A phenylalanine on a loop is the most distinctive residue of this site on elongation factor 1-beta from Methanococcus aeolicus. The starting design, a helical minibinder of 90 residues, surrounds that ring with side chains from helices 2, 3 and 4.

Target sequence: MGIVMVKLKVMPVSPEVNKDELSAKIKETVESMDIICRNIEVEPLAFGLYAVFPLIEMEEKEGGTEPVEEALANLDDVESVESVEVSLV

Starting binder: SRRRRAEDLREEQAAYLRRHGISGPDAERILELLREIFERAARDPERGERNLIESAAELEREARRDPRYDEAVLRAAGAYMLFLLRRLRQ

Structure prediction before any mutation:
Amino acid sequence: MGIVMVKLKVMPVSPEVNKDELSAKIKETVESMDIICRNIEVEPLAFGLYAVFPLIEMEEKEGGTEPVEEALANLDDVESVESVEVSLV
Amino acid sequence: SRRRRAEDLREEQAAYLRRHGISGPDAERILELLREIFERAARDPERGERNLIESAAELEREARRDPRYDEAVLRAAGAYMLFLLRRLRQ
Repeated sequence: MGIVMVKLKVMPVSPEVNKDELSAKIKETVESMDIICRNIEVEPLAFGLYAVFPLIEMEEKEGGTEPVEEALANLDDVESVESVEVSLV
Repeated sequence: SRRRRAEDLREEQAAYLRRHGISGPDAERILELLREIFERAARDPERGERNLIESAAELEREARRDPRYDEAVLRAAGAYMLFLLRRLRQ
């Protein structure tokens, strides 16, 4: 049973979503699933739009990252979630 | 066709402006420039998202130096950019 580091990309539903509030909600959601949130980076894109990149650490599990991606995608302020990097520790 | 897709996007652009109460030639101009960026990005699906973001960032830098574009217009551009990114993924 190994540990994986996963970098996710989370897009807000609007540039007007507060990036600090969204980041806090992402951290709460990830940690409620017993997943360690190592850090969260926010990347400005253009015209006030941004992307949020949580770096999470979790045990290898059947289903991979799908449960955490689904939980994040179900947040009201989230437009989309995808995994952009997965590595074994 | 490309021509029909461009006409559809102009109609969606106009609908977007009406829905959000944004009007005036400056708002129309910056959204049109974003639509053109989208159309170019859509021609390269592999790099399209990156190309759209990079071109939009360059447009923003130029627009912020231009007194014609106030903050309300620039915010509208951001919301429209998200719509365009969604369309690019479809």

The structures and outcomes here all come from computer prediction, with nothing measured in a lab. Each step changes the current lead, the best design so far. Changed residues always belong to the binder, and the residues they touch belong to the target.

## Step 1: Position 74

Q: Leu74 in helix 4 rests against the target's Phe47. What does changing leucine 74 to phenylalanine do?

A: Predicted affinity rises slightly, and the change is kept. Phe74 also touches Phe47, and the two rings may fit a little more closely.

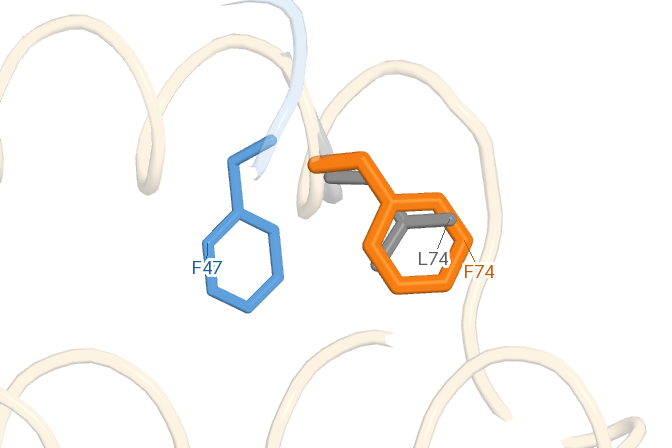
Leucine 74 to phenylalanine beside Phe47, with the old side chain gray, the new one orange and the target blue. Only one of the repeated predictions is pictured each time, with dashes for its possible hydrogen bonds; the text counts only contacts that most of the models share.

## Step 2: Positions 34, 77 and 78

Q: Leu34 and Ala77 touch Phe47, while Gly78 grazes Pro15, Phe47 and Leu49. What follows from leucine 34 to tyrosine, alanine 77 to leucine and glycine 78 to lysine?

A: Computed binding goes down sharply, and no reliable complex is predicted. Lysine may not fit where glycine sits, though the three effects cannot be separated.

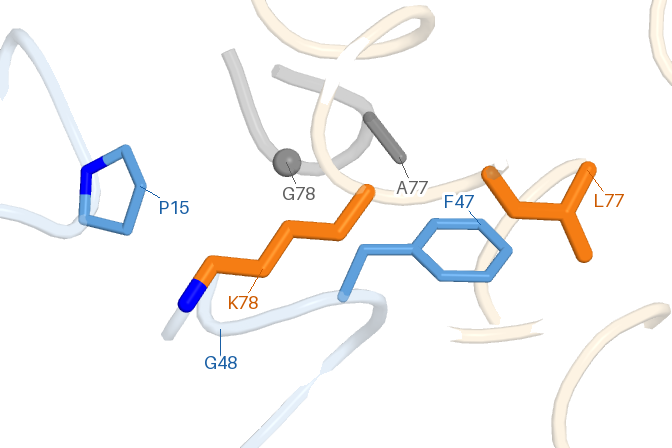
Glycine 78 to lysine and alanine 77 to leucine, with target Pro15, Phe47 and Gly48.

## Step 3: Positions 78 and 86

Q: In helix 4, Gly78 lies near Phe47 and Arg86 forms a salt bridge with Glu79. How do glycine 78 to isoleucine and arginine 86 to asparagine fare?

A: The pair underperforms badly in silico, leaving the binder's placement uncertain. Crowding at 78, the lost charge at 86, or both could be responsible.

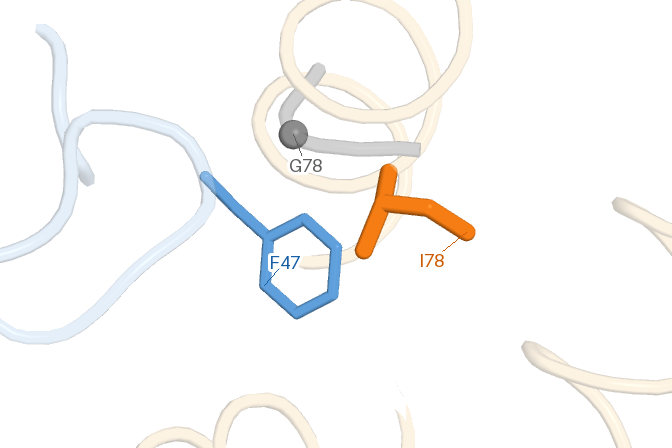
Glycine 78 to isoleucine near target Phe47, with the old binder overlaid on the new pose.

## Step 4: Position 49

Q: Glu49 in helix 3 forms a salt bridge with Lys9. What about glutamate 49 to arginine?

A: Predicted affinity falls. Arg49 puts a positive charge beside Lys9, probably turning attraction into repulsion, and new contacts elsewhere do not compensate.

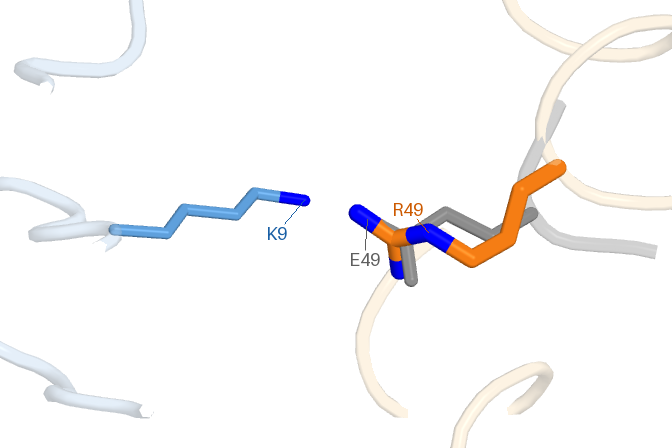
Glutamate 49 to arginine beside target Lys9.

## Step 5: Positions 20, 33 and 81

Q: Met81 in helix 4 lies against Ala46 and Leu49, while His20 and Leu33 lack steady partners. What happens with histidine 20 to tyrosine, leucine 33 to arginine and methionine 81 to leucine?

A: Computed binding goes up, and all three carry forward. Tyr20 reaches Glu16 from helix 1, Leu81 keeps methionine's partners, and Arg33 has none. The added contact or the less flexible leucine may help, but neither is tested alone.

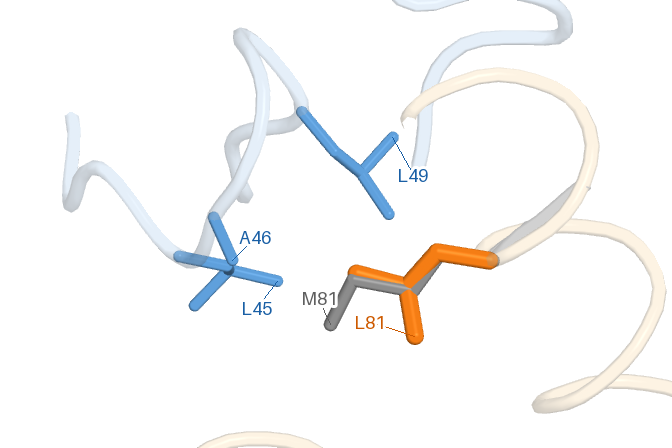
Methionine 81 to leucine, with target Leu45, Ala46 and Leu49.

## Step 6: Positions 60 and 78

Q: Glu60 in helix 3 touches Phe47 and hydrogen-bonds to its backbone, and Gly78 skims the same residue. What comes of glutamate 60 to arginine with glycine 78 to alanine?

A: The combination is computed to be strongly unfavorable. Arg60 still touches Phe47 but loses the hydrogen bond, while Ala78 presses on Pro15 and Phe47. Arginine's side chain cannot replace glutamate as an acceptor, and even a methyl at 78 may crowd the site.

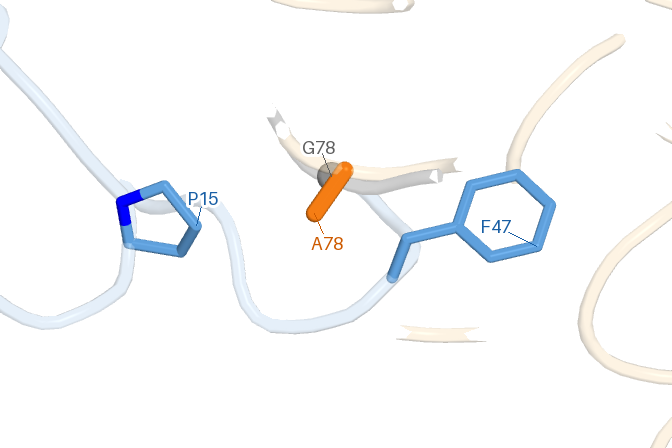
Glycine 78 to alanine, with target Pro15 and Phe47.

## Step 7: Positions 20 and 74

Q: Tyr20 contacts Glu16, and Phe74 contacts Phe47. How do tyrosine 20 to leucine and phenylalanine 74 to leucine compare?

A: This design underperforms the current lead in silico. Leu74 stays on Phe47, but Leu20 loses Glu16. Either ring's removal may matter in this particular lead.

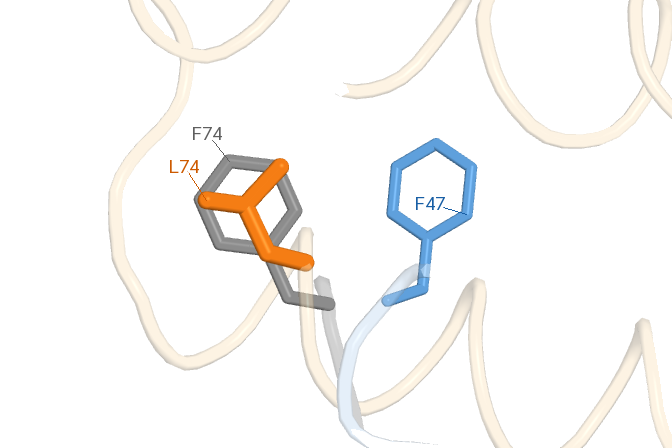
Phenylalanine 74 to leucine beside target Phe47.

## Step 8: Positions 56, 77 and 81

Q: Ala56 brushes Ala46 and Phe47, Ala77 touches Phe47, and Leu81 meets Ala46 and Leu49. What about alanine 56 to tyrosine, alanine 77 to leucine and leucine 81 to phenylalanine?

A: Predicted affinity falls steeply. All three larger residues contact the target, but the binder's Leu34 loses Phe47 and its Ile53 loses Leu45. The added bulk probably displaces existing packing.

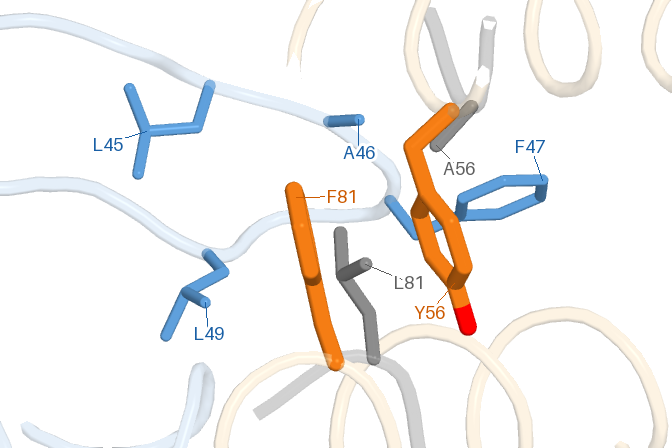
Leucine 81 to phenylalanine and alanine 56 to tyrosine, with target Leu45, Ala46, Phe47 and Leu49.

## Step 9: Positions 77 and 89

Q: Ala77 touches Phe47, and Arg89 forms a salt bridge with Glu82. What do alanine 77 to tryptophan and arginine 89 to histidine do?

A: Computed binding is about level, so the current lead stays. Trp77 sits against Phe47, and His89 has no steady partner. Position 77 seems to tolerate bulk, unless the two effects cancel.

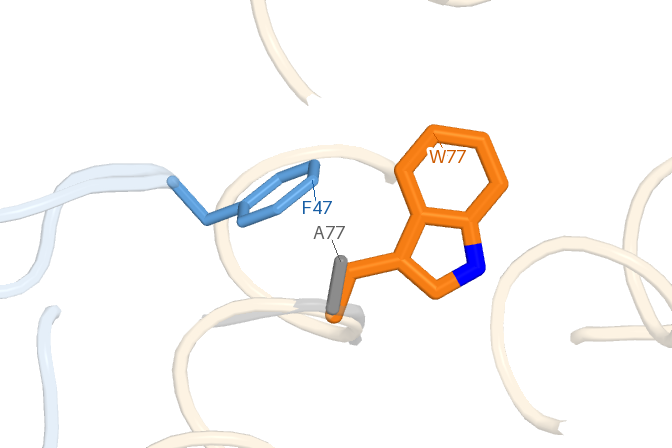
Alanine 77 to tryptophan beside target Phe47.

## Step 10: Positions 16 and 31

Q: Neither Tyr16 in helix 1 nor Leu31 in helix 2 steadily contacts the target. What follows from tyrosine 16 to leucine and leucine 31 to phenylalanine?

A: The pair is computed to be slightly favorable and is kept. Neither new residue engages the target, and the binder's Leu34 loses Phe47, so contacts do not explain the gain.

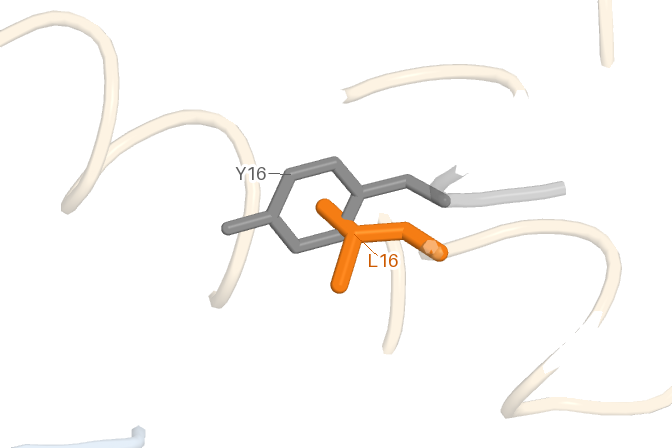
Tyrosine 16 to leucine, with no target residue near enough to draw.

## Step 11: Position 74

Q: Phe74 rests on Phe47. How does phenylalanine 74 to isoleucine fare?

A: Predicted affinity hardly moves, and Phe74 stays. Ile74 keeps the contact, suggesting that a nonpolar side chain can serve here without a ring.

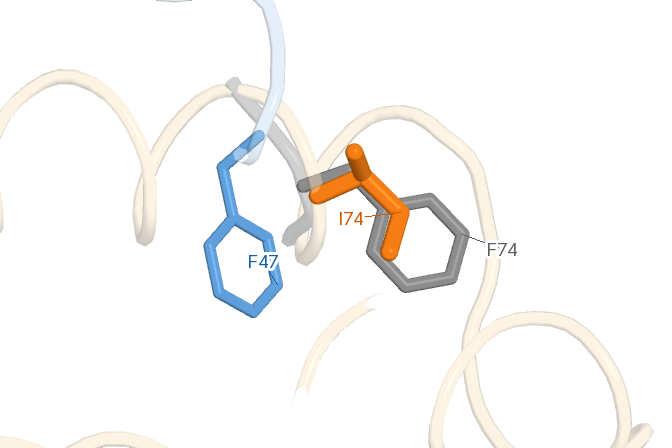
Phenylalanine 74 to isoleucine beside target Phe47.

## Step 12: Position 89

Q: Arg89, near the end of helix 4, now only grazes Ser80. What about arginine 89 to alanine?

A: It narrowly outperforms in silico and becomes the current lead. Ala89 has no steady target contact. Removing a long, charged side chain with little to do may help, though the contacts offer no clear reason.

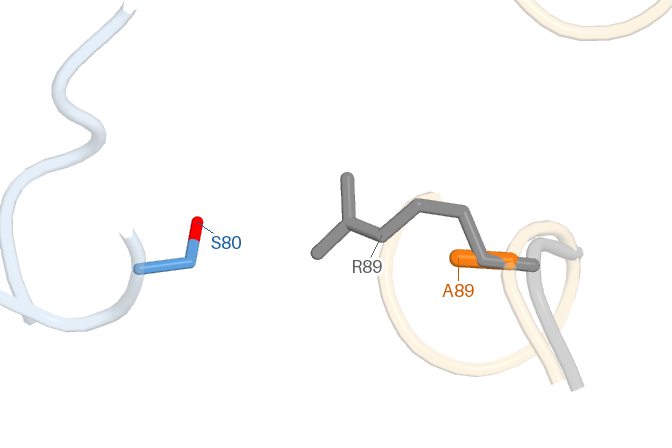
Arginine 89 to alanine near target Ser80.

## Step 13: Positions 56 and 60

Q: In helix 3, Ala56 lightly touches Ala46 and Phe47, and Glu60 hydrogen-bonds to the Phe47 backbone. What happens with alanine 56 to tryptophan and glutamate 60 to isoleucine?

A: Computed binding goes far down, with no dependable bound arrangement. Isoleucine's side chain cannot hydrogen-bond, and tryptophan may obstruct the target loop, echoing steps 6 and 8.

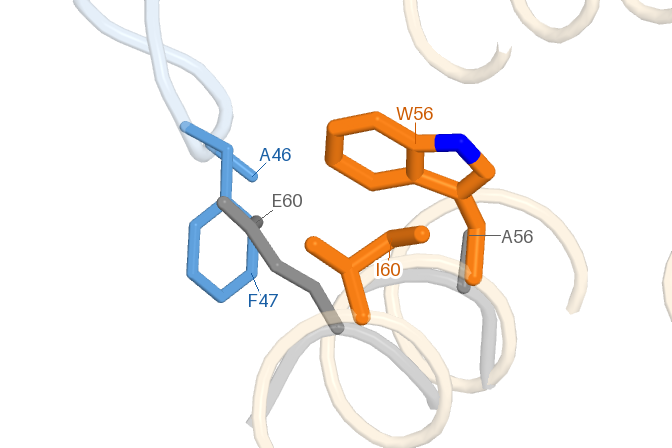
Glutamate 60 to isoleucine and alanine 56 to tryptophan near target Ala46 and Phe47, with the old binder overlaid on the new pose.

## Step 14: Positions 20 and 74

Q: Tyr20 now hydrogen-bonds to Glu16, and Phe74 still touches Phe47. What do tyrosine 20 to leucine and phenylalanine 74 to leucine do in this lead?

A: Predicted affinity is about unchanged, and neither is adopted. Leu20 again loses Glu16, while Leu74 holds Phe47. The contrast with step 7 suggests that the value of these rings depends on the surrounding sequence.

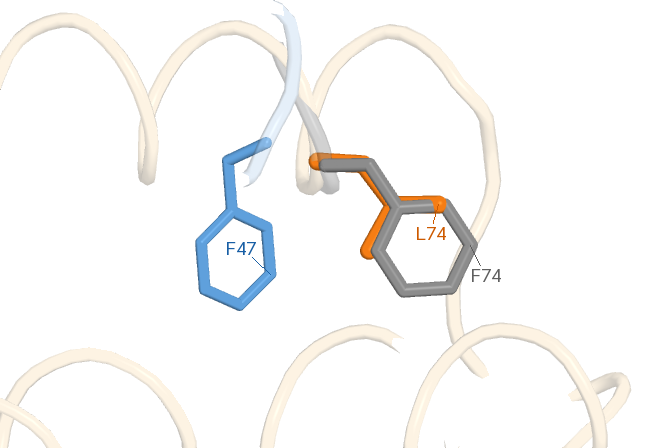
Phenylalanine 74 to leucine beside target Phe47.

## Step 15: Position 82

Q: Leu82 in helix 4 nestles against Met11, Val13 and Leu49. What comes of leucine 82 to tryptophan?

A: The change is computed to be highly unfavorable. Trp82 reaches further, to Pro12, Ser14, Pro15 and Glu79, and hydrogen-bonds to the Val13 backbone. However, the binder's Tyr20 and Arg75 both lose Glu16, so the large ring may shift the binder despite its extra contacts.

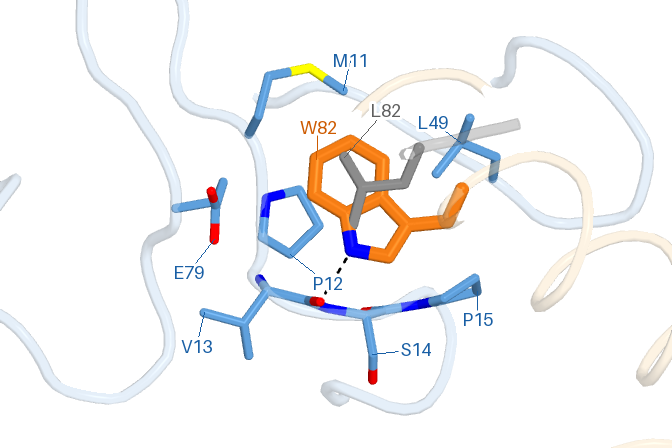
Leucine 82 to tryptophan, with target Met11 through Pro15, Leu49 and Glu79.

## Step 16: Positions 13, 33 and 81

Q: Gln13 and Arg33 lack steady partners, while Leu81 touches Ala46 and Leu49. How do glutamine 13 to tryptophan, arginine 33 to leucine and leucine 81 to phenylalanine fare?

A: Predicted affinity falls. Phe81 adds Leu45, and Trp13 and Leu33 stay off the target. The binder's Tyr20 and Arg75 again lose Glu16, which may contribute.

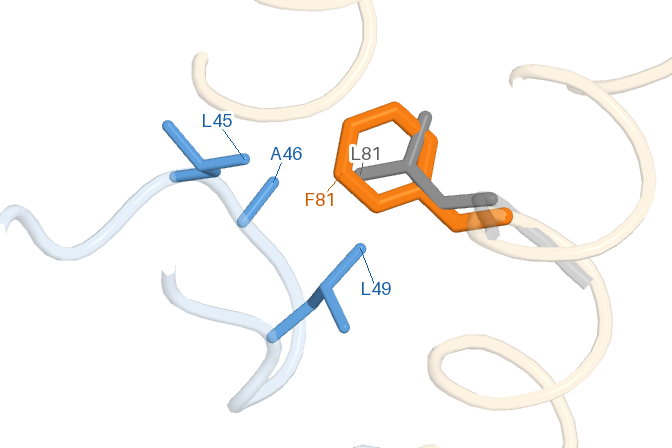
Leucine 81 to phenylalanine, with target Leu45, Ala46 and Leu49.

## Step 17: Positions 30, 74 and 81

Q: Ile30 grazes Phe47, Phe74 rests on it, and Leu81 meets Ala46 and Leu49. What about isoleucine 30 to arginine, phenylalanine 74 to arginine and leucine 81 to methionine?

A: Computed binding goes down. Arg74 and Met81 keep the old partners, Arg30 has none, and the binder's Arg75 loses its salt bridge to Glu16. Positive charges probably suit the nonpolar surroundings of the target's ring poorly.

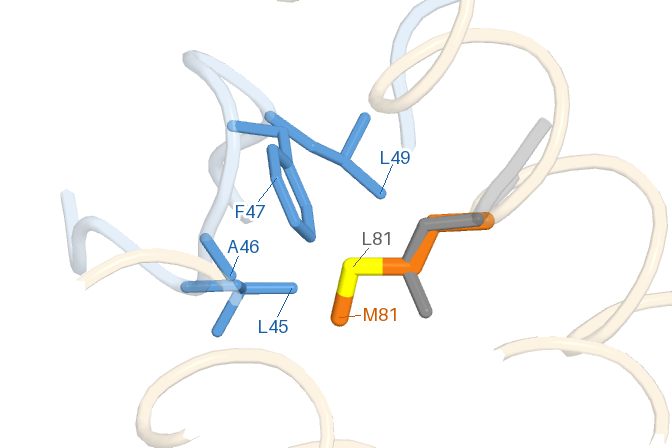
Leucine 81 to methionine, with target Leu45, Ala46, Phe47 and Leu49.

## Step 18: Position 59

Q: Leu59 in helix 3 lies against Phe47. What does leucine 59 to valine do?

A: It roughly ties in silico and is not kept. Val59 still touches Phe47, and the binder's Ile30 and Leu34 join it, perhaps making up for the shorter side chain.

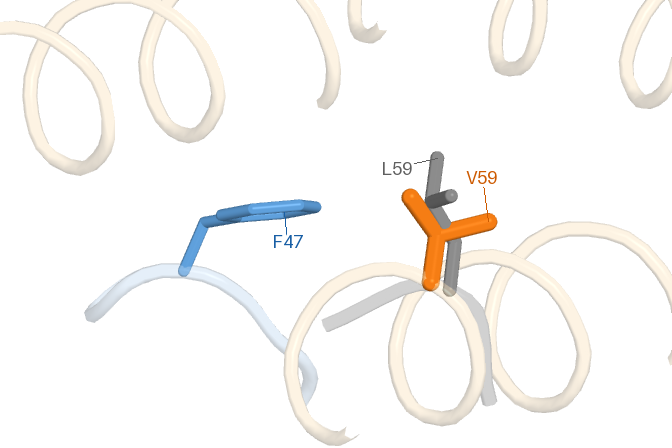
Leucine 59 to valine beside target Phe47.

## Step 19: Position 81

Q: Leu81 contacts Ala46 and Leu49. What does leucine 81 to phenylalanine do alone?

A: Predicted affinity stays about the same, and Leu81 remains. Phe81 adds Leu45, while the binder's Tyr20 loses its packing against Glu16. The losses in steps 8 and 16 therefore probably involve the accompanying changes.

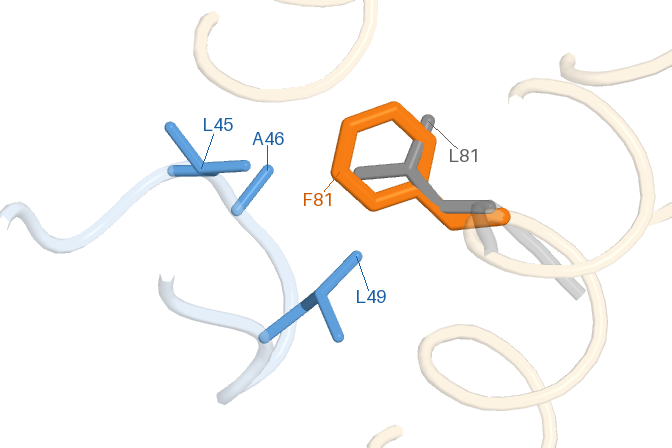
Leucine 81 to phenylalanine, with target Leu45, Ala46 and Leu49.

## What this target wants

The best design comes from step 12 and far outperforms the start in silico. It carries Leu16, Tyr20, Phe31, Arg33, Phe74, Leu81 and Ala89.

Final binder: SRRRRAEDLREEQAALLRRYGISGPDAERIFERLREIFERAARDPERGERNLIESAAELEREARRDPRYDEAVFRAAGAYLLFLLRRLAQ

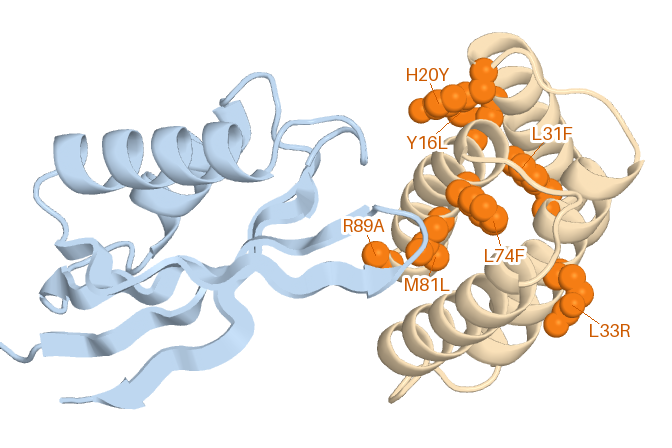
The final complex, with the target pale blue, the binder pale orange and changed side chains as orange spheres.

The predictions favor a nonpolar pocket for the target's Phe47, lined by binder positions 59, 74 and 77, with some freedom in size. Beside it, Ile53 covers the target's Leu45, leucine or phenylalanine at 81 covers its Ala46 and Leu49, and Leu82 meets its Met11, Val13 and Leu49.

Among polar contacts, they favor binder Glu49 opposite target Lys9. They also support keeping Glu60 on the target's Phe47 backbone and Arg86 on its Glu79, although these are changed only in combinations. The binder's Tyr20 and Arg75 engage target Glu16, with the tyrosine's value apparently depending on context.

The predictions argue most directly against arginine at binder position 49 and tryptophan at 82. Combined changes also warn against enlarging the binder's Ala56 or Gly78, or putting arginine in the pocket at 30 and 74. Around this target loop, they favor leaving room for a close fit over adding bulk to gain contacts.